# Mutating a nanobody against a bacterial anti-anti-sigma factor

Target, a bacterial anti-anti-sigma factor: MGVPLIEHDRYLLVPIQSRLTDTELSELRAALLRWVREQHPRGVMIDVTLLDVLDAYAVRTLSDVGHWARLGGAPTVVVGIRSEVAQAMDRFGLAFEEVATAPNWAEGLRVLAESA

Starting nanobody, numbered sequentially along the chain: QVQLVESGGGLVQAGGSLRLSCAASGFTFDIEMVWWYRQAPGKEREWVAAILPDGGITWYADSVKGRFTISRDNAKNTVYLQMNSLKPEDTAVYYCNVRVNVSPDDVDAYWGQGTQVTVSA

Backbone model:
Amino acid sequence: MGVPLIEHDRYLLVPIQSRLTDTELSELRAALLRWVREQHPRGVMIDVTLLDVLDAYAVRTLSDVGHWARLGGAPTVVVGIRSEVAQAMDRFGLAFEEVATAPNWAEGLRVLAESA
Amino acid sequence: QVQLVESGGGLVQAGGSLRLSCAASGFTFDIEMVWWYRQAPGKEREWVAAILPDGGITWYADSVKGRFTISRDNAKNTVYLQMNSLKPEDTAVYYCNVRVNVSPDDVDAYWGQGTQVTVSA
Repeated sequence: MGVPLIEHDRYLLVPIQSRLTDTELSELRAALLRWVREQHPRGVMIDVTLLDVLDAYAVRTLSDVGHWARLGGAPTVVVGIRSEVAQAMDRFGLAFEEVATAPNWAEGLRVLAESA
Repeated sequence: QVQLVESGGGLVQAGGSLRLSCAASGFTFDIEMVWWYRQAPGKEREWVAAILPDGGITWYADSVKGRFTISRDNAKNTVYLQMNSLKPEDTAVYYCNVRVNVSPDDVDAYWGQGTQVTVSA
């Protein structure tokens, strides 16, 4: 899998490098939820700054991660949704469910710390 | 305007070493993480290494761990990638990347033009 999974201060950090296929997204979801179950991180941060589009399947899949990770004790934040991407999401009626959003890593970590 | 300029690439034989530099300007360098990525012909861009603003914590992709070292000199607004024990599979264009807030609620990603690294057998 091409998406690195980085541990920092018991947070799971997930910098997505490029647009993922639906299959790759499903595999990422499975890997993230396995990590949450096995390692019990303080939270999950998913960085999408390098993505120029987030389609319906991506938004749903990452929201599902947030839902199940929270039930496993790990809040989830998505960081780096660029303004052009956010505008496109709004035009298509897409919104993240069950996950917080933040502009960058620093704010994302603050959100996770407050949610814990 | 944010600018990143990579340098230090070249042709090297397997087992050799290169040191890449990424010179940065147009943003507050010492508060931003810096990332190295690489892209081989016909392949997706892949992450190589990352470093915190103060240089205290570094991360590496498994494929380069133990061989590559990322460091930074904030006085010179420069990040380095020391590449040792190079392999033909390290052949790629290497890019540095920063993710900088353009406003309190908005972030953008900036890339350099890249520097070519070619490792011959």

All structures and binding effects described here were computed, not measured.

Round 1. The nanobody's Asn97, at the base of CDR3, grazed the target's Leu50. Mutating Asn97 to Ala weakened predicted binding, and the starting design remained the current lead. The variant could not be placed reliably on the target, and so slight a contact hardly explains the loss.

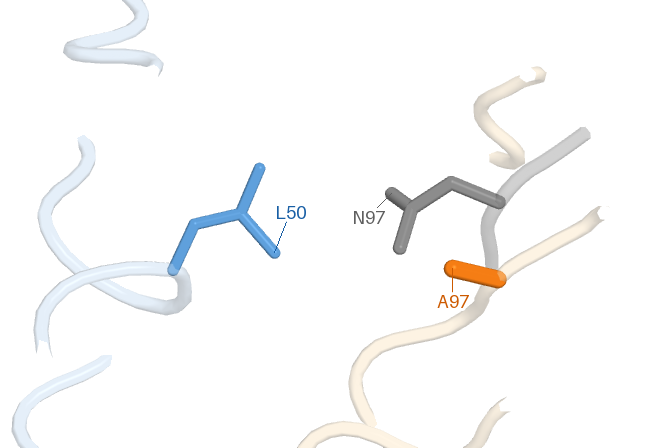
Asn97 to Ala near Leu50, with the old side chain in gray, the new one in orange and target residues in blue. In every panel, a dashed line is a polar contact in that particular model; a bond that most other predictions lack is treated as absent in the text.

Round 2. The next mutation was Arg99 to Phe in CDR3, where arginine formed a salt bridge with the target's Asp47 and lay against Thr49 and Leu50. Predicted affinity fell, so arginine stayed. The resulting pose was uncertain, but an uncharged ring would probably leave Asp47 without a partner.

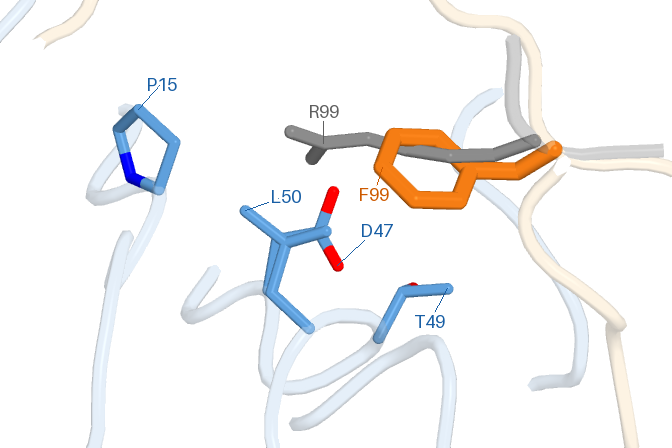
Arg99 to Phe, with the target's Pro15, Asp47, Thr49 and Leu50.

Round 3. Asn97 to Gln lengthened the side chain that brushed the target's Leu50. This variant underperformed in silico and was dropped. No dependable binding mode emerged; keeping the amide was apparently not enough.

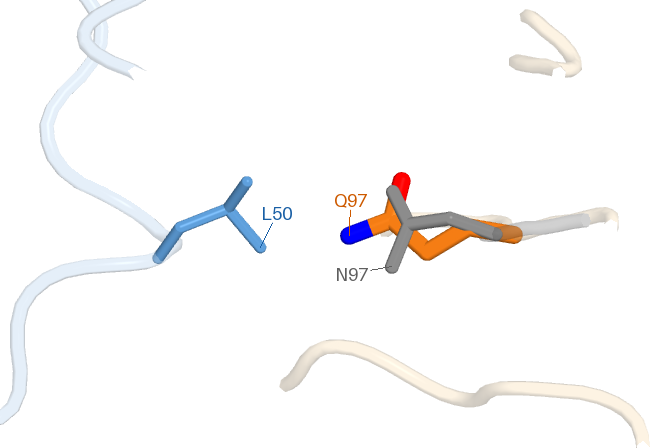
Asn97 to Gln beside the target's Leu50.

Round 4. In CDR2, Ile57 rested against His8 on a target strand. With Ile57 to Arg, predicted binding was stronger, and the variant became the current lead. Arginine hydrogen-bonded to the backbone of the target's Glu7, a polar link that may have helped in this pose.

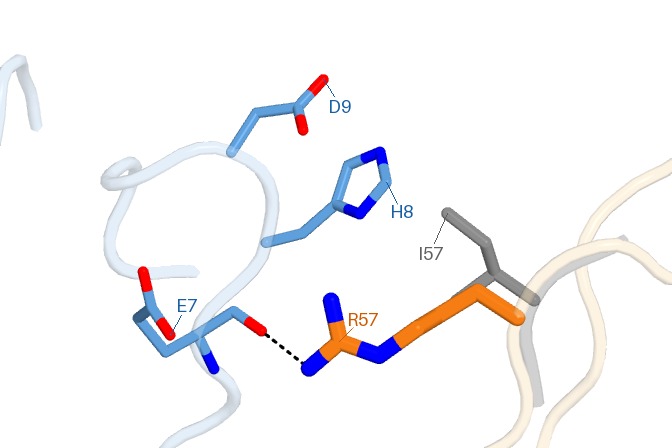
Ile57 to Arg, with the target's Glu7, His8 and Asp9.

Round 5. Asn101 to Ser shortened a CDR3 residue that touched and hydrogen-bonded to the target's Asn104. Predicted affinity was essentially unchanged, and the current lead kept asparagine. Serine preserved the hydrogen bond, which suggests that this mattered more than the extra packing.

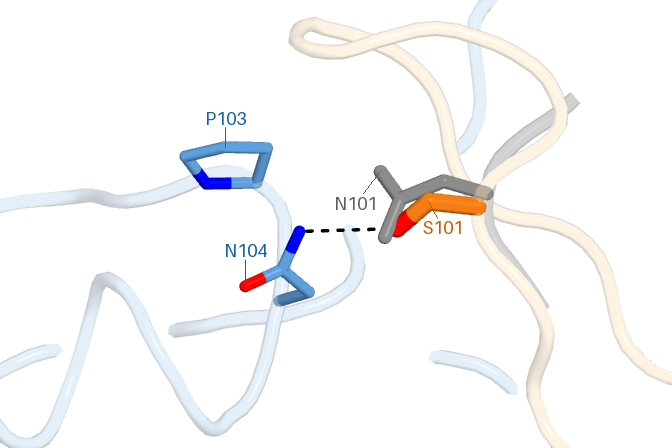
Asn101 to Ser near the target's Pro103 and Asn104.

Round 6. Val107 of CDR3 sat against Gly80 in a target loop. Changing Val107 to Leu was expected to hurt binding and was not kept. The model gave no trustworthy pose, though a longer side chain may fit poorly so near the target's backbone.

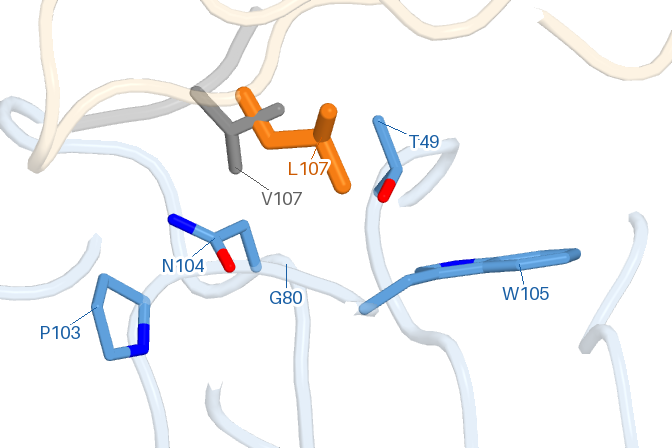
Val107 to Leu, with target residues including Thr49, Gly80 and Pro103.

Round 7. Ala109 to Glu put a charge on a CDR3 residue that lightly touched the target's Thr49, Leu50 and Arg82. Predicted affinity dropped sharply, and alanine stayed. The variant's placement was unreliable. Although Arg82 offered an opposite charge, there may have been too little room for glutamate.

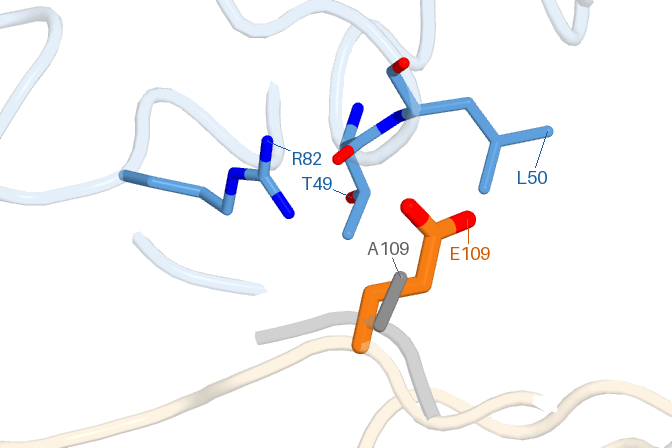
Ala109 to Glu, laid onto the earlier design's pose, with the target's Thr49, Leu50 and Arg82.

Round 8. Asn101, still touching and hydrogen-bonded to the target's Asn104, was mutated to Tyr. Predicted binding was much weaker, and the mutation was discarded. No clear pose was found. Since serine was tolerated, the ring was probably too bulky for this short polar contact.

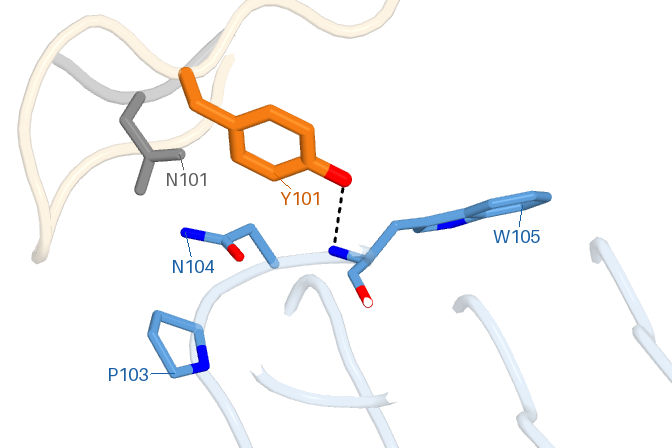
Asn101 to Tyr, with the target's Pro103, Asn104 and Trp105.

Round 9. Trp59 to Phe altered a CDR2 residue that covered the target's Ile6 and His8 and hydrogen-bonded to the Glu7 backbone. The variant performed about as well in silico, so the current lead stood. Phenylalanine retained only the Ile6 contact, hinting that aromatic packing sufficed.

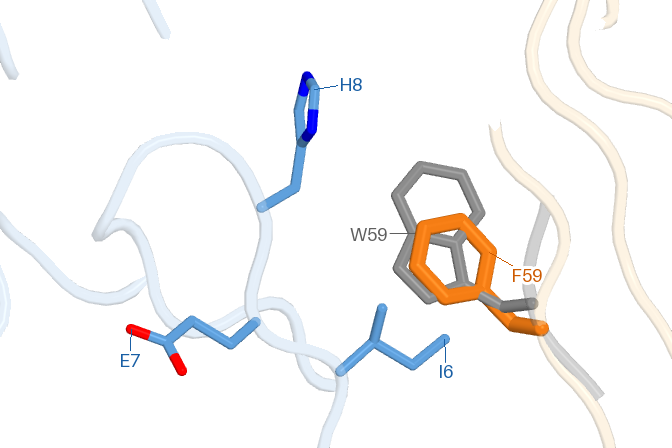
Trp59 to Phe along the target's Ile6, Glu7 and His8.

Round 10. Asp106 in CDR3 lay against Ser83 of a target helix, hydrogen-bonding to its side chain and backbone. On mutation of Asp106 to Gly, predicted affinity decreased, and the variant was set aside. Its pose was unresolved. Glycine offers no side chain for contact and may also have loosened the loop.

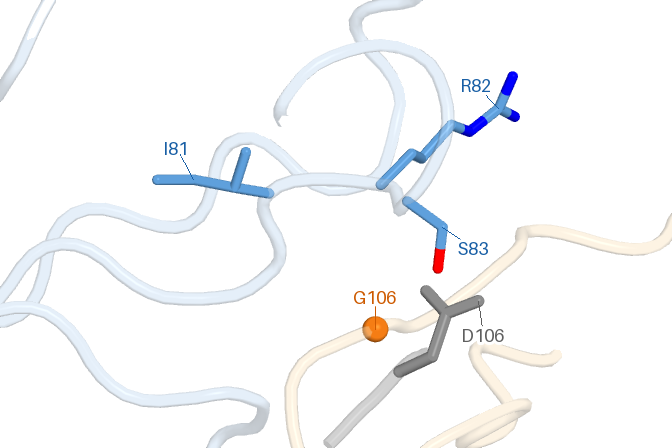
Asp106 to Gly near the target's Ile81, Arg82 and Ser83.

Round 11. Leu52 to Ser replaced a CDR2 residue that only skimmed the target's His8. Predicted binding hardly changed, and leucine was retained. Serine made no lasting contact, so this position seemed to contribute little.

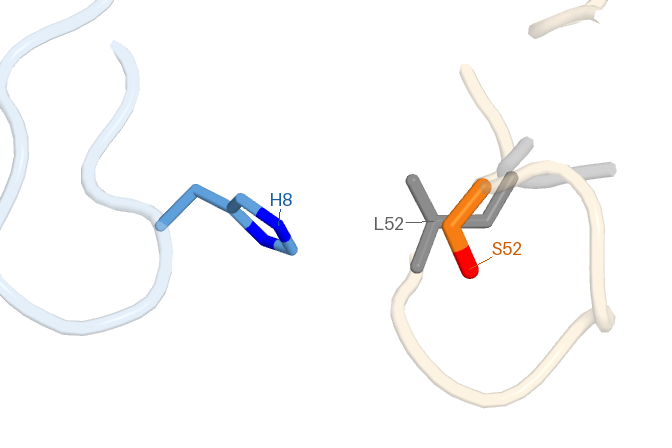
Leu52 to Ser beside the target's His8.

Round 12. Ala109, at the fringe of the target's Thr49, Leu50 and Arg82, was changed to Leu. The variant underperformed the current lead in silico and was abandoned. Its position on the target was doubtful. With both a charged and a hydrophobic replacement disfavored, size was the likely problem.

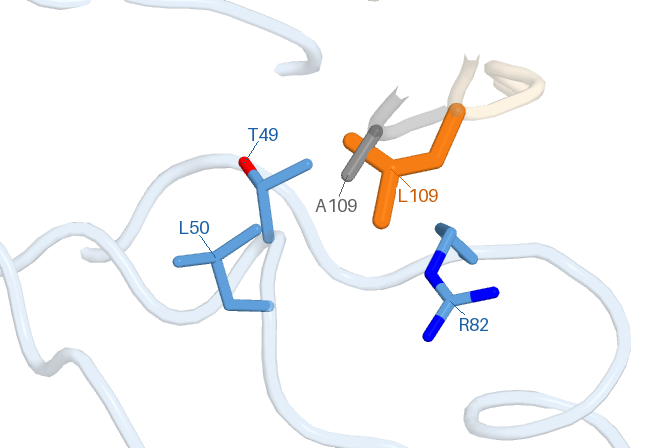
Ala109 to Leu, with the target's Thr49, Leu50 and Arg82.

Round 13. Asp106 to Thr revisited the residue hydrogen-bonded to the target's Ser83. Predicted affinity rose, making this the current lead. Threonine leaned against the target's Ile81, and the pose shifted. The nanobody's Met33, Glu44 and Trp47 gained contacts with the target's Ala106, Ser18 and Pro15, respectively, while its Trp35, Tyr37 and Trp47 lost those with Pro15, Gln17 and Pro4. The benefit may have come from this reseating as much as from threonine's own packing.

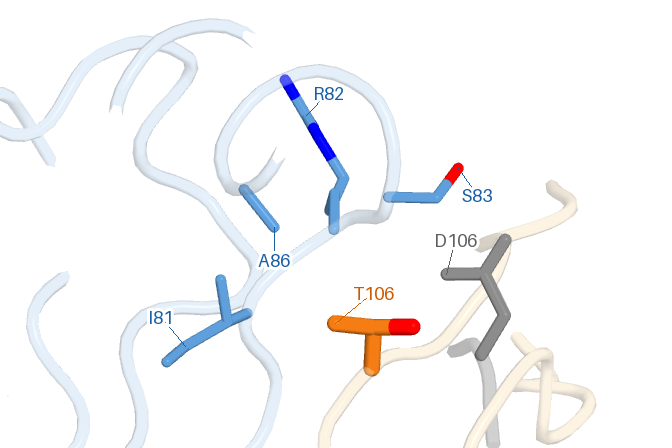
Asp106 to Thr, with the target's Ile81, Arg82, Ser83 and Ala86.

Round 14. Val107 now nestled against the target's Gly80, Arg82 and Pro103, with backbone-to-backbone hydrogen bonds to Ile81 and Ser83. Val107 to Tyr lowered predicted affinity greatly and was rejected. Tyrosine touched the target's Thr49, Gly80 and Asn104, the backbone bonds vanished, and contacts elsewhere swung back toward the earlier pose. The large ring probably pushed the two backbones apart.

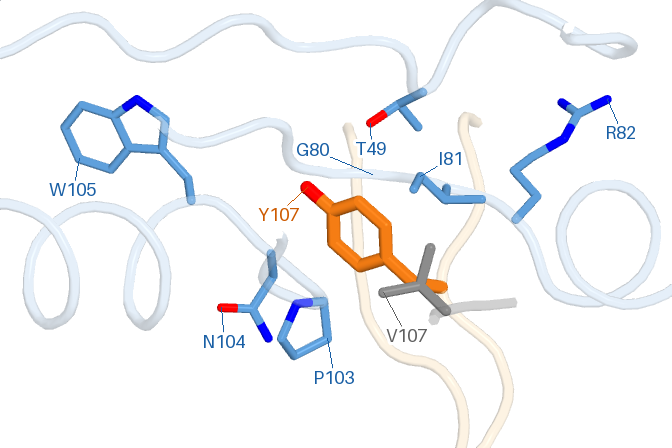
Val107 to Tyr, with target residues including Thr49, Gly80, Ile81 and Asn104.

Round 15. Val107 to Thr placed a hydroxyl in the same niche among the target's Gly80, Arg82 and Pro103. Predicted binding was weaker, so valine remained. Threonine kept the backbone bonds but lost the Arg82 contact, and the nanobody's Leu52 left the target's Ala106. The site appeared to favor a nonpolar side chain as well as a compact one.

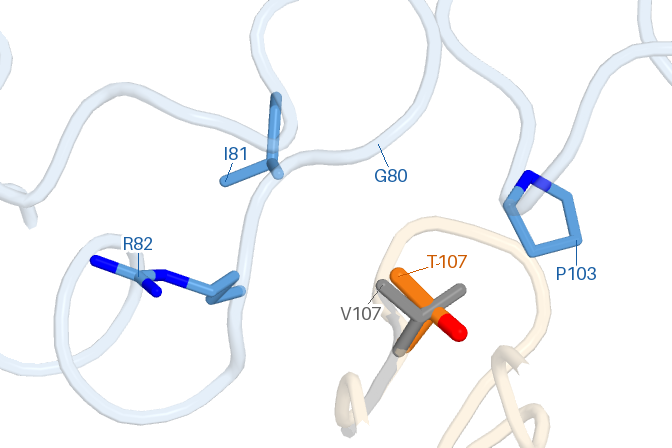
Val107 to Thr, with the target's Gly80, Ile81, Arg82 and Pro103.

Round 16. Asp108 of CDR3 hydrogen-bonded to the target's Ser83, close to the like-charged Glu84. Asp108 to Glu was expected to hurt binding and was not carried forward. Glutamate had the same local interactions, but the nanobody's Thr58 lost a backbone hydrogen bond to the target's His8, and its Val102 parted from Ser83. The extra length may have nudged the interface.

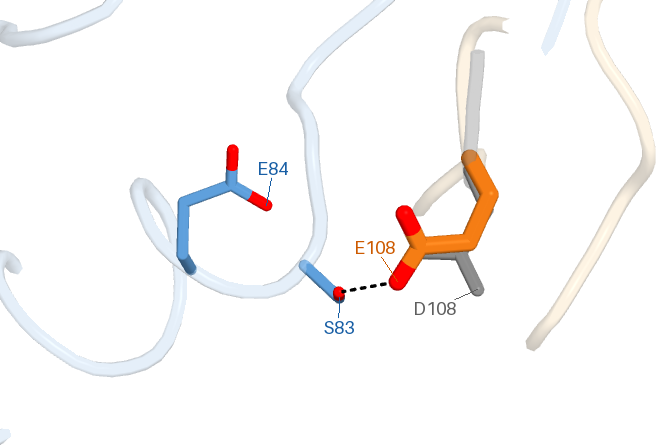
Asp108 to Glu near the target's Ser83 and Glu84.

Round 17. Glu32 to Asp shortened a CDR1 residue that had no consistent contact with the target. Predicted affinity increased greatly, and the variant became the current lead. Aspartate settled against the target's Asn104. The nanobody's Trp35 regained the target's Pro15 and its Trp47 met Pro4 and Gln17, while the contacts gained in round 13 disappeared. The shorter side chain may have improved the overall fit, as its own contact seems too modest to explain the gain.

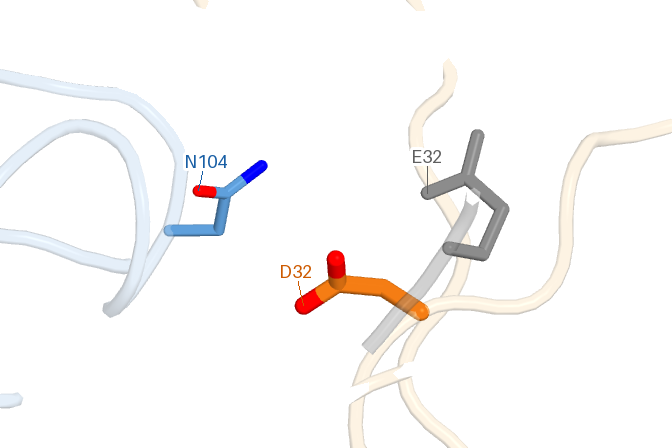
Glu32 to Asp beside the target's Asn104.

Round 18. Arg57, which now touched and hydrogen-bonded to the target's His8, was returned to Ile. This version outperformed the current lead in silico and replaced it. Isoleucine lay against His8 without a hydrogen bond. The contacts do not explain the reversal of round 4, but the preference here evidently depended on the mutations made since.

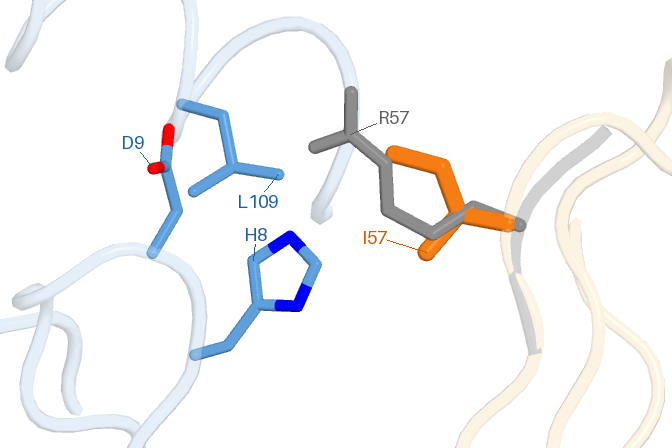
Arg57 to Ile, with the target's His8, Asp9 and Leu109.

Round 19. Asn97 to Met put a flexible, nonpolar side chain at the position grazing the target's Leu50. Predicted binding was far weaker, and asparagine stayed. Methionine only brushed the target's Thr49 and Leu50. The nanobody's Arg99 gained contact with Asn104, but its Trp35 lost Pro15 and its Trp47 lost a backbone hydrogen bond to Gln17. As every replacement fared worse, Asn97 may support the shape of the nanobody's binding face.

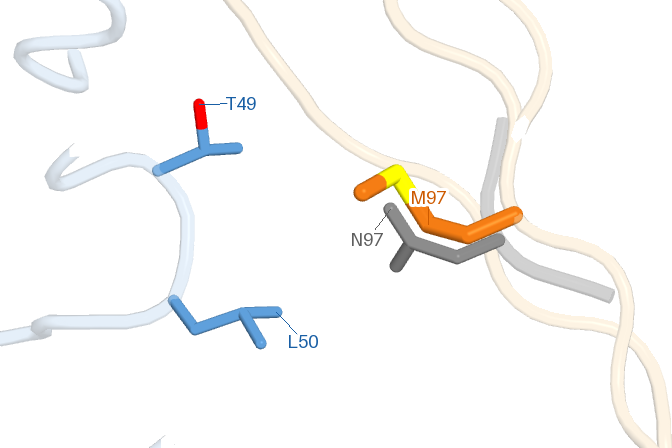
Asn97 to Met near the target's Thr49 and Leu50.

The best design came from round 18 and differed from the start by Glu32 to Asp and Asp106 to Thr. Its predicted binding was far stronger than the starting nanobody's, and its interface was modelled with confidence.

Final nanobody: QVQLVESGGGLVQAGGSLRLSCAASGFTFDIDMVWWYRQAPGKEREWVAAILPDGGITWYADSVKGRFTISRDNAKNTVYLQMNSLKPEDTAVYYCNVRVNVSPDTVDAYWGQGTQVTVSA

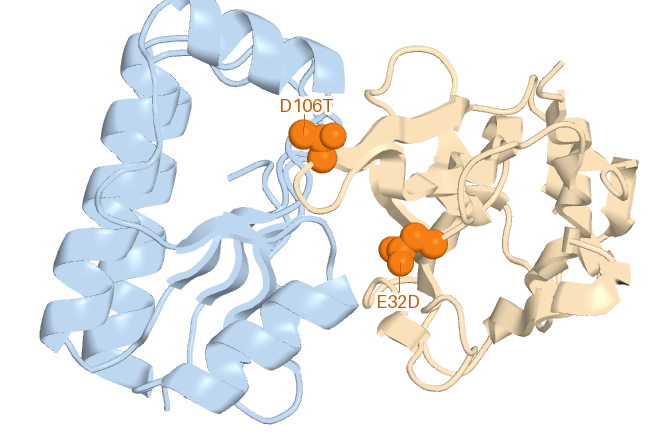
The final complex, with the target in pale blue, the nanobody in pale orange and side chains that differ from the start as orange spheres.

Against this target, the predictions favored a closely fitted CDR3. Its positive Arg99 paired with the target's Asp47, and its short, acidic Asp108 ended up paired with Arg82. Compact, nonpolar Val107 sat among the target's Gly80, Arg82 and Pro103, its backbone bonded to Ile81 and Ser83, with Thr106 also against Ser83. The target's Asn104 suited short polar partners: Asp at nanobody position 32, and Asn or Ser at 101.

Hydrophobic residues supplied much of the remaining modelled interface. The nanobody's Met33, Trp35 and Trp59 met the target's Trp105, its Trp47 covered Pro4 and Ile6, and its Tyr37 and Trp111 flanked Leu50. Of these, only position 59 was varied, and it tolerated Phe. Position 52 mattered little, and the choice at 57 depended on context.

The predictions disfavored replacing Asn97, losing the charge at 99, putting glycine at 106 or a hydroxyl at 107, and adding bulk at 101, 107, 108 or 109.